Researcher: The target is an endo-arabinase from Bacteroidota: MKKIFFLLLFSVSIGFAQSEEEAIIALLEKESATWRSGDIKAHADCWSIKPYSRILVSTQQGNSIDVPPAIMLNPPANMMGNGGTSKNSNYKMNINGANAWVSHDEESTTQEGITSYTYELRILEKIDGEWKLVGQSIHPRKIE

The starting nanobody is: EVQLVESGGGLVQAGGSLRLSCVASGINANVYFVAWYRQPPGNERDWVATIRLEIPRVADSVKGRFTVSRDNAKNTLYLQMNSLEPEDTATYYCWDFVKNIWGQGTLVTVSS

Co-folded model of the target and the binder:
Amino acid sequence: MKKIFFLLLFSVSIGFAQSEEEAIIALLEKESATWRSGDIKAHADCWSIKPYSRILVSTQQGNSIDVPPAIMLNPPANMMGNGGTSKNSNYKMNINGANAWVSHDEESTTQEGITSYTYELRILEKIDGEWKLVGQSIHPRKIE
Amino acid sequence: EVQLVESGGGLVQAGGSLRLSCVASGINANVYFVAWYRQPPGNERDWVATIRLEIPRVADSVKGRFTVSRDNAKNTLYLQMNSLEPEDTATYYCWDFVKNIWGQGTLVTVSS
Repeated sequence: MKKIFFLLLFSVSIGFAQSEEEAIIALLEKESATWRSGDIKAHADCWSIKPYSRILVSTQQGNSIDVPPAIMLNPPANMMGNGGTSKNSNYKMNINGANAWVSHDEESTTQEGITSYTYELRILEKIDGEWKLVGQSIHPRKIE
Repeated sequence: EVQLVESGGGLVQAGGSLRLSCVASGINANVYFVAWYRQPPGNERDWVATIRLEIPRVADSVKGRFTVSRDNAKNTLYLQMNSLEPEDTATYYCWDFVKNIWGQGTLVTVSS
């Protein structure tokens, strides 16, 4: 009885962690895709803006820009993309209960064929059973 | 605090070119999140061009004719307008969509 219950707990915990990693990746890819497509509402649904939320953007010239996080909830349509493709890779994450931090690489290619490369740090919380972005830091690498 | 000032507008014949400038000034001024808009006479403001994270974008109506660029050392956003048409007649504004600040505008008149 205890051995069977213990195995079930381990199985649930292991499956839960894999499910959470997959859910976080799906959220991040949804956020990138809806930003590129210009879907304001679907993009906003990826975010939960908190008093401690930060969005920080580095430039190739070494400046840092503090972006008001509320912009993610209702960005001007011209800030958003109009197509193209992206590929996220090199995910590294730490999931601790309802909190996660994730880093990844992103390659983003416009419809005109211009490719940009970034390092991204994403901060997430699980709210009402769903992962949401609460902050991020974006660091450009190069443009080709 | 931060101010945006457009310049470079004027009267030009169809087929001609103009280069507009938008200069940001003030403490922590920058043009990283500044876009070009235009307001044709009697109409609403329309988006024209943006640079976001070094990626330029222009409206479909001006693609191939207008180019947006930035000189961060001068806190200046540029709009190069080529092959101008009478329909391009408008007051051109720059807008910092992070700080929600508009410039005063510069008038472009394209005669036939």

Modeller: All structures and outcomes here are computed predictions, judged at the interface, rather than measurements.

Researcher: Numbering each chain sequentially, what do the binder replacements P56F, V58R and V98I do? In CDR2, P56 and V58 have no lasting contacts, while V98 in CDR3 rests on target P68 and I71.

Modeller: This design ranks higher and becomes the working design. I98 lies against target V67 and P68, F56 grazes target E112 and I114, and R58 finds no steady partner. Larger nonpolar side chains may help, but no single replacement can be credited.

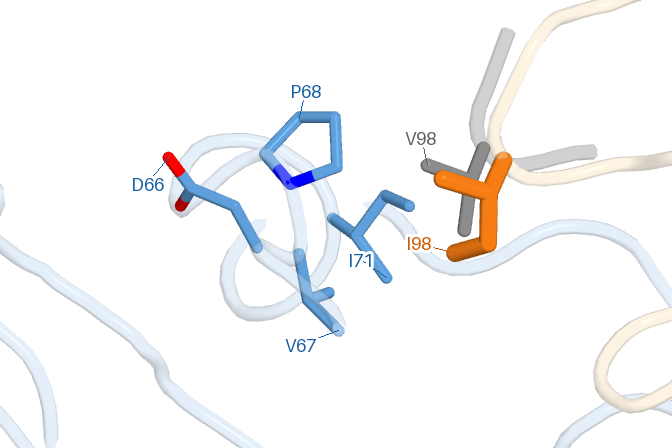
V98I, with the old side chain gray, the new one orange, and target V67, P68 and I71 blue. Each close-up shows one of several predicted models, with close polar atoms joined by dashes; the text counts only contacts that most of the models share.

Researcher: What about F33L, F97L and I98W? F33 in CDR1 touches target I65 and V67, F97 in CDR3 covers target P76 and M79, and I98 meets target V67 and P68.

Modeller: They rank far lower. No reliable pose emerges, so I can only infer that leucines underfill this nonpolar surface or tryptophan crowds it.

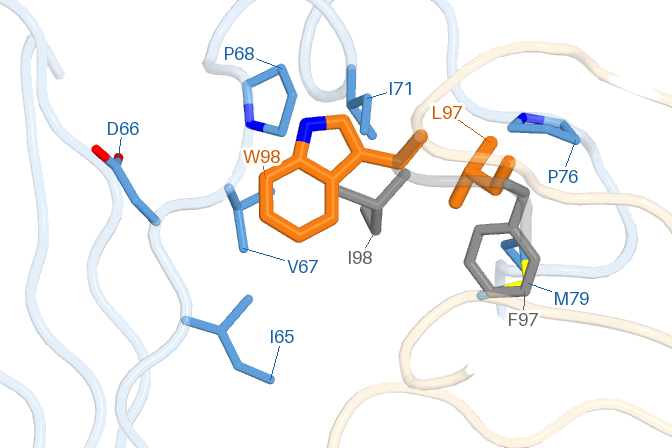
I98W and F97L beside target V67, P68, P76 and M79.

Researcher: And Y32Q, R52Y and I98Y? Besides I98, this changes Y32 in CDR1, lying across target T59, N63 and I65, and R52 in CDR2, against target W35 and near the similarly charged target R36.

Modeller: The combination is predicted to destabilize the complex greatly. The binder's placement is uncertain, though losing the broad Y32 ring is one possible cause.

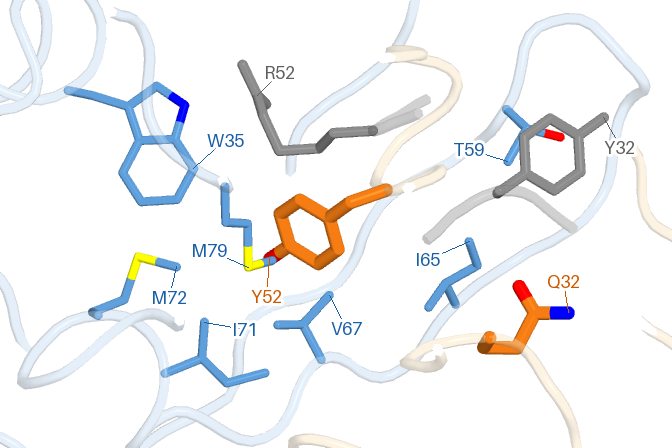
R52Y and Y32Q with target W35, T59, I65 and M79.

Researcher: Suppose that arginine beside target W35 changes alone, as R52K.

Modeller: The ranking is essentially unchanged, so R52 stays. Lysine touches target M79 and hydrogen-bonds to its backbone, apparently trading one contact for another while keeping the positive charge.

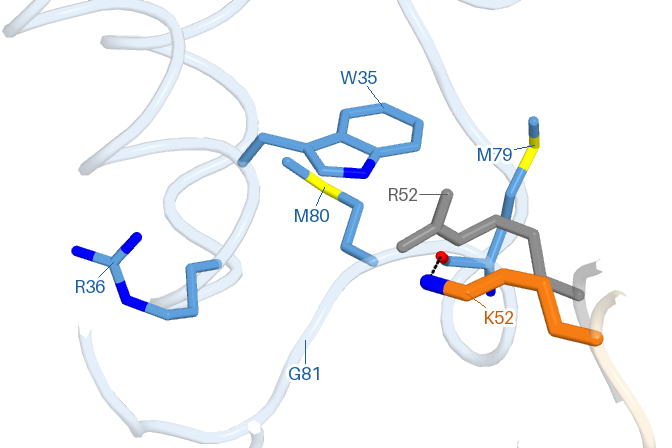
R52K near target W35, R36 and M79.

Researcher: How about F33Y, R52P and I55M? F33 contacts target I65 and V67, R52 target W35, and I55 in CDR2 target T110.

Modeller: That design ranks far lower and has no dependable placement. Proline could distort CDR2, or the added hydroxyl could sit poorly among nonpolar neighbours.

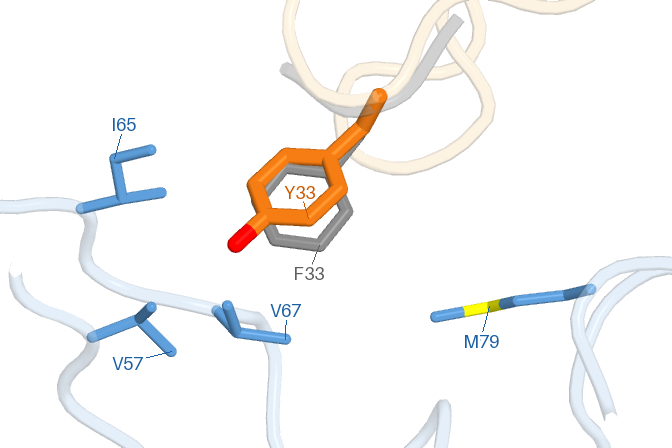
F33Y laid onto the earlier pose, with target V57, I65, V67 and M79.

Researcher: What happens with E54K, F56Y and R57I in CDR2? E54 touches target Q60, and F56 grazes target E112 and I114. R57 meets target N82 and hydrogen-bonds to the backbone of target N78 and M80.

Modeller: A large destabilization is predicted, with no trustworthy pose. Isoleucine's side chain cannot donate arginine's hydrogen bonds, a plausible cost, though its companions may also matter.

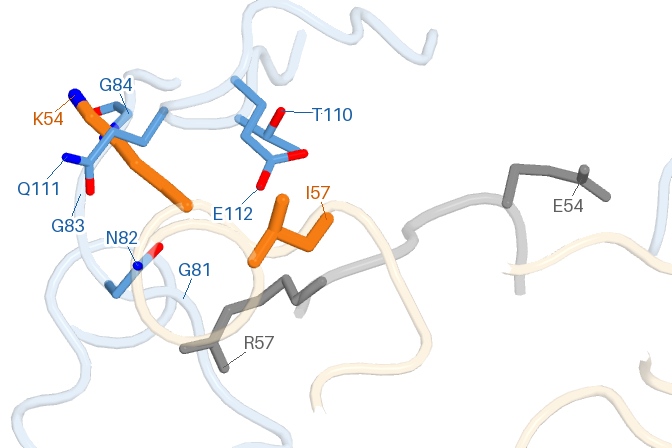
R57I and E54K overlaid on the earlier pose, near target G81, N82 and E112.

Researcher: And E54I alone, at the contact with target Q60?

Modeller: It ranks lower. I54 touches target S116 instead, framework Y37 gains a hydrogen bond to target N78, and F97 leaves target P76. These mixed changes offer no clear explanation.

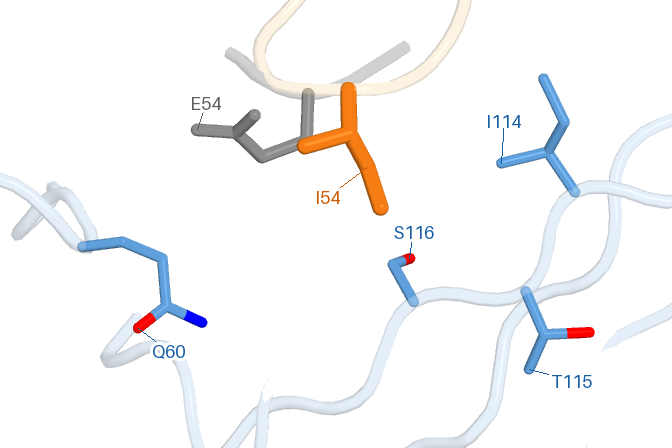
E54I with target Q60, I114 and S116.

Researcher: Consider F33L, L53N and F97I. The phenylalanines cover target I65, V67, P76 and M79, and L53 in CDR2 sits against target V57.

Modeller: This ranks far below the working design, and its pose is unresolved. All three replacements shrink or polarize a nonpolar contact, so together they probably bury less hydrophobic surface.

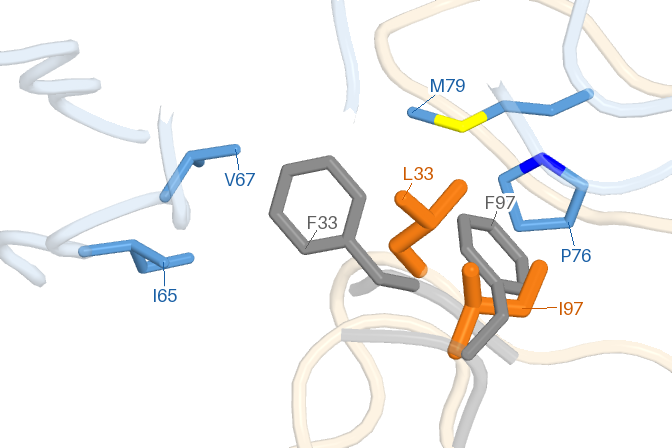
F33L and F97I placed on the earlier pose, beside target I65, V67, P76 and M79.

Researcher: What of I55Y, R58G and I98L? I55 touches target T110, R58 has no steady partner, and I98 meets target V67 and P68.

Modeller: They rank about level with the working design and are not kept. Y55 still touches target T110, G58 makes no lasting contact, and L98 reaches target V67, P68 and I71. Largely preserved packing may explain the tie.

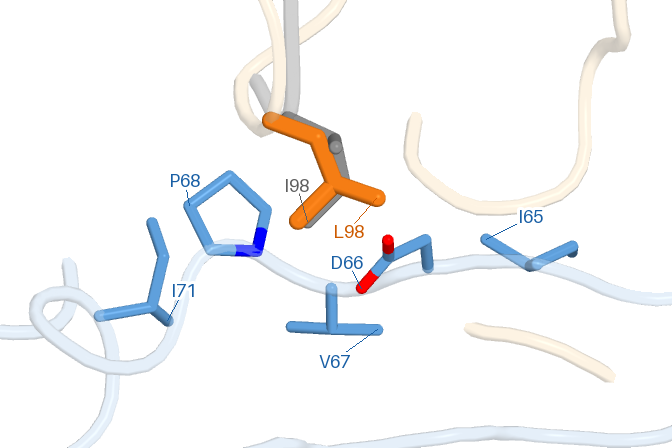
I98L beside target V67, P68 and I71.

Researcher: How does a design with Y32Q, L53F and F56D compare? Y32 lies across target T59, N63 and I65, L53 sits against target V57, and F56 grazes target E112 and I114.

Modeller: It ranks far lower, with no settled placement on the target. Glutamine may cover less surface than the tyrosine ring, phenylalanine may crowd target V57, or aspartate may repel target E112, but these effects cannot be separated.

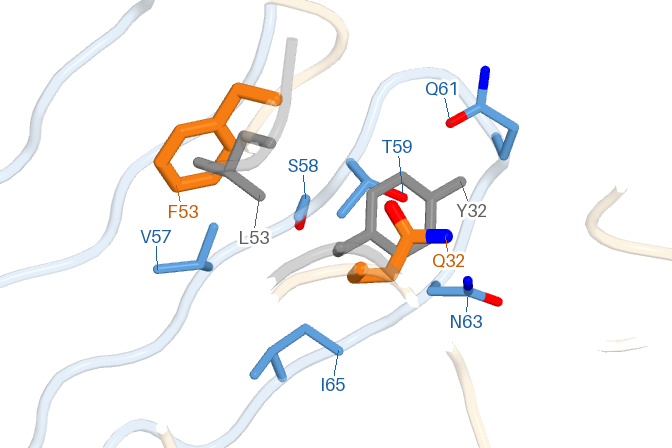
Y32Q and L53F with target V57, T59, N63 and I65.

Researcher: What if I55G removes the side chain touching target T110?

Modeller: That is predicted to stabilize the complex, and it is carried forward. G55 only brushes target I114, but framework Y37 and W47 now engage target A77, while R52 and L53 leave target W35 and V57. Less bulk or more flexibility may let the binder settle differently.

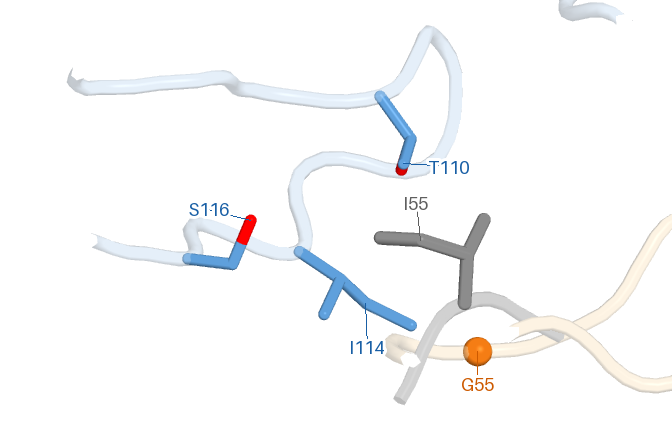
I55G near target T110, I114 and S116.

Researcher: Now take R52V, G55S and F97M. R52 has come to form a salt bridge with target E112, G55 brushes target I114, and F97 covers target P76, A77 and M79.

Modeller: The design ranks higher, and all three are kept. V52 skims target M79, S55 skims target T110 and S116, and M97 lies on target P76 and M79. The contacts with target A77 go, but Y37 and CDR2's T50 gain hydrogen bonds to target N78, suggesting a better fit around that loop.

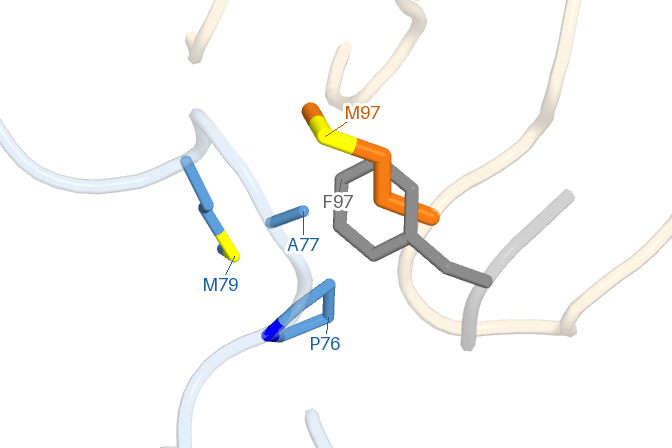
F97M against target P76, A77 and M79.

Researcher: What does reversing just one, M97F, do at target P76 and M79?

Modeller: It is predicted to destabilize the complex. Phenylalanine touches the same pair, but Y37 and T50 lose their hydrogen bonds to target N78. Flexible methionine may accommodate that network better than a ring with no polar group.

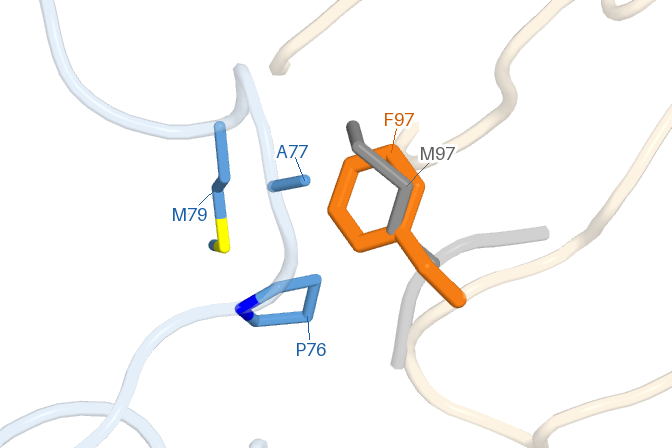
M97F with target P76, A77 and M79.

Researcher: And F56L, R58Y and M97I? F56 now rests on target I114, R58 makes a salt bridge and backbone hydrogen bond with target E112, and M97 spans target P76 and M79.

Modeller: Together they rank lower. L56 retains target I114, but Y58 lets go of target E112, and I97 reaches only target P76. Y37, T50 and R57 also lose hydrogen bonds to target N78, so lost polar contacts probably contribute.

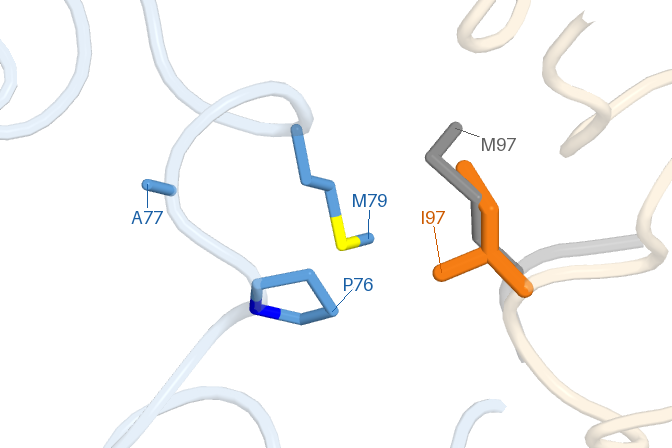
M97I near target P76, A77 and M79.

Researcher: How do S55G, W95M and M97Y fare? S55 skims target T110 and S116, W95 in CDR3 touches target P76, and M97 touches target P76 and M79.

Modeller: They are predicted to stabilize the complex, giving a new working design. Y97 lies along target P76, N78 and M79 and hydrogen-bonds to the backbone of target N78. G55 makes only light contacts and M95 no steady ones. Tyrosine's mix of packing and hydrogen bonding may suit this loop, although its effect is not isolated.

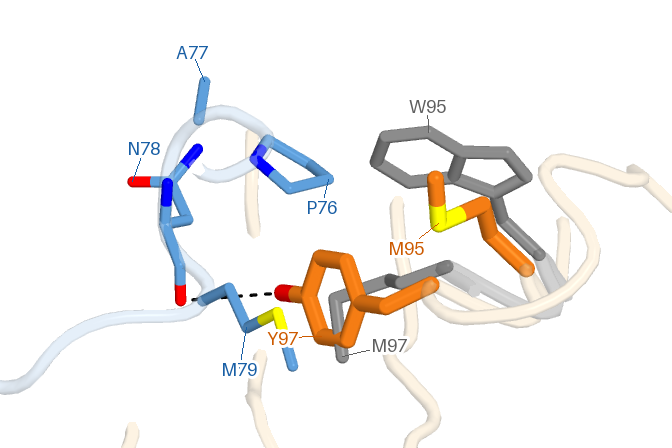
M97Y and W95M beside target P76, N78 and M79.

Researcher: What about V52I, R58E and Y97V? V52 skims target M79, R58 pairs with target E112, and Y97 holds those loop contacts.

Modeller: The design ranks far lower. I52 sits more fully on target M79, but V97 merely grazes it and E58 has no steady partner. Charge repulsion from target E112 and lost hydrogen bonds to the target loop's backbone are both likely costs.

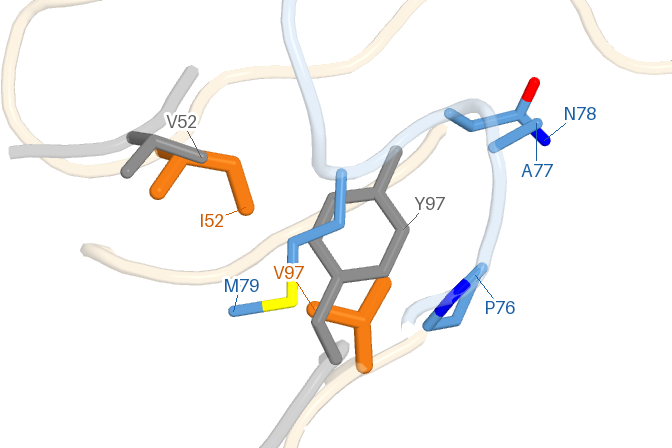
Y97V and V52I with target P76, N78 and M79.

Researcher: And T50E, F56Q and R57F? T50 bonds to the backbone of target N78, and R57 to that of target N78 and M80. F56 rests on target I114, with a backbone hydrogen bond to target T110.

Modeller: These are predicted to destabilize the complex severely, leaving no credible pose. Neither glutamate nor phenylalanine offers a side-chain donor to backbone carbonyls, which may undo the hold on that loop.

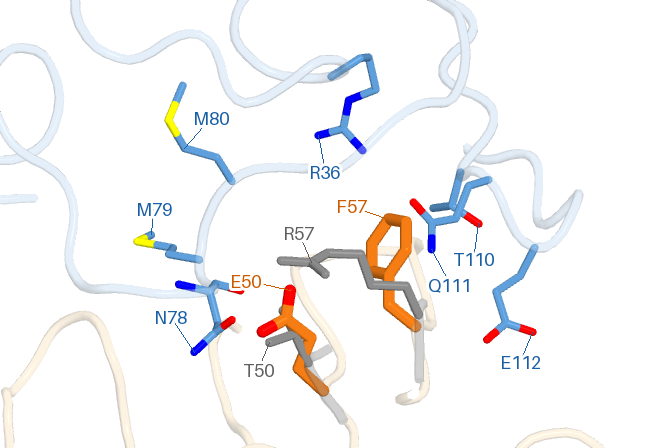
R57F and T50E laid onto the earlier pose, near target N78, M80 and T110.

Researcher: What does F33T do alone? F33 now contacts target V57, I65 and M79.

Modeller: It ranks far lower, and the binder cannot be placed with confidence. Small, polar threonine probably cannot fill the hydrophobic patch that the ring covers.

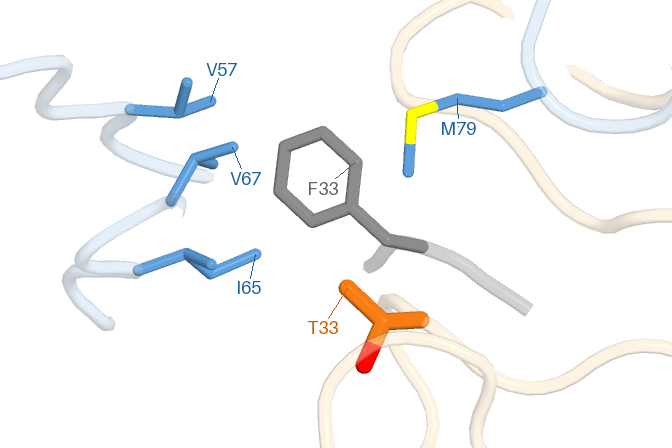
F33T among target V57, I65, V67 and M79.

Researcher: Which design is best overall?

Modeller: The working design, carrying R52V, I55G, P56F, V58R, W95M, F97Y and V98I, ranks far higher than the start and has a confidently predicted interface: EVQLVESGGGLVQAGGSLRLSCVASGINANVYFVAWYRQPPGNERDWVATIVLEGFRRADSVKGRFTVSRDNAKNTLYLQMNSLEPEDTATYYCMDYIKNIWGQGTLVTVSS

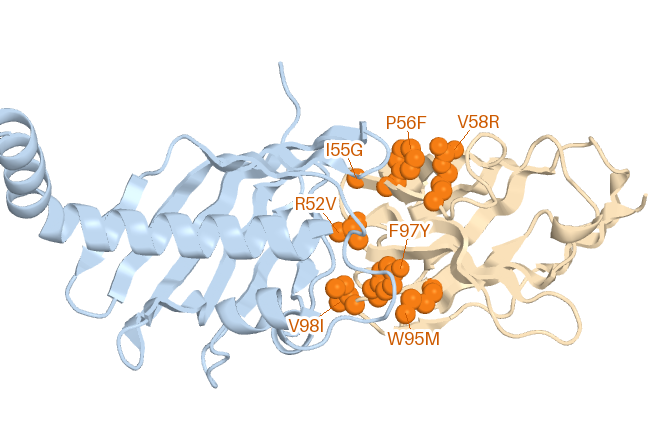
The final complex, with the target pale blue, the binder pale orange and the changed side chains as orange spheres.

Researcher: What does this target want from a binder?

Modeller: The predictions favor nonpolar cover on its strands and the adjoining loop: F33 over target V57, I65 and M79, Y32 across target T59 and I65, and an aliphatic residue such as I98 at target V67 and P68. Of these, only F33 is supported by a single replacement.

They also favor hydrogen bonds to the loop around target N78, supplied by Y37, T50, R57 and Y97, and a positive R58 facing target E112, with F56 on target I114. Small residues suit binder position 55, and methionine is preferred to phenylalanine at 97.

They argue against threonine at binder position 33 and isoleucine at 54. Less certainly, since these come in combinations, they disfavor glutamine at 32, nonpolar residues at 57, acids at 50 or 58, and branched aliphatic side chains at 97.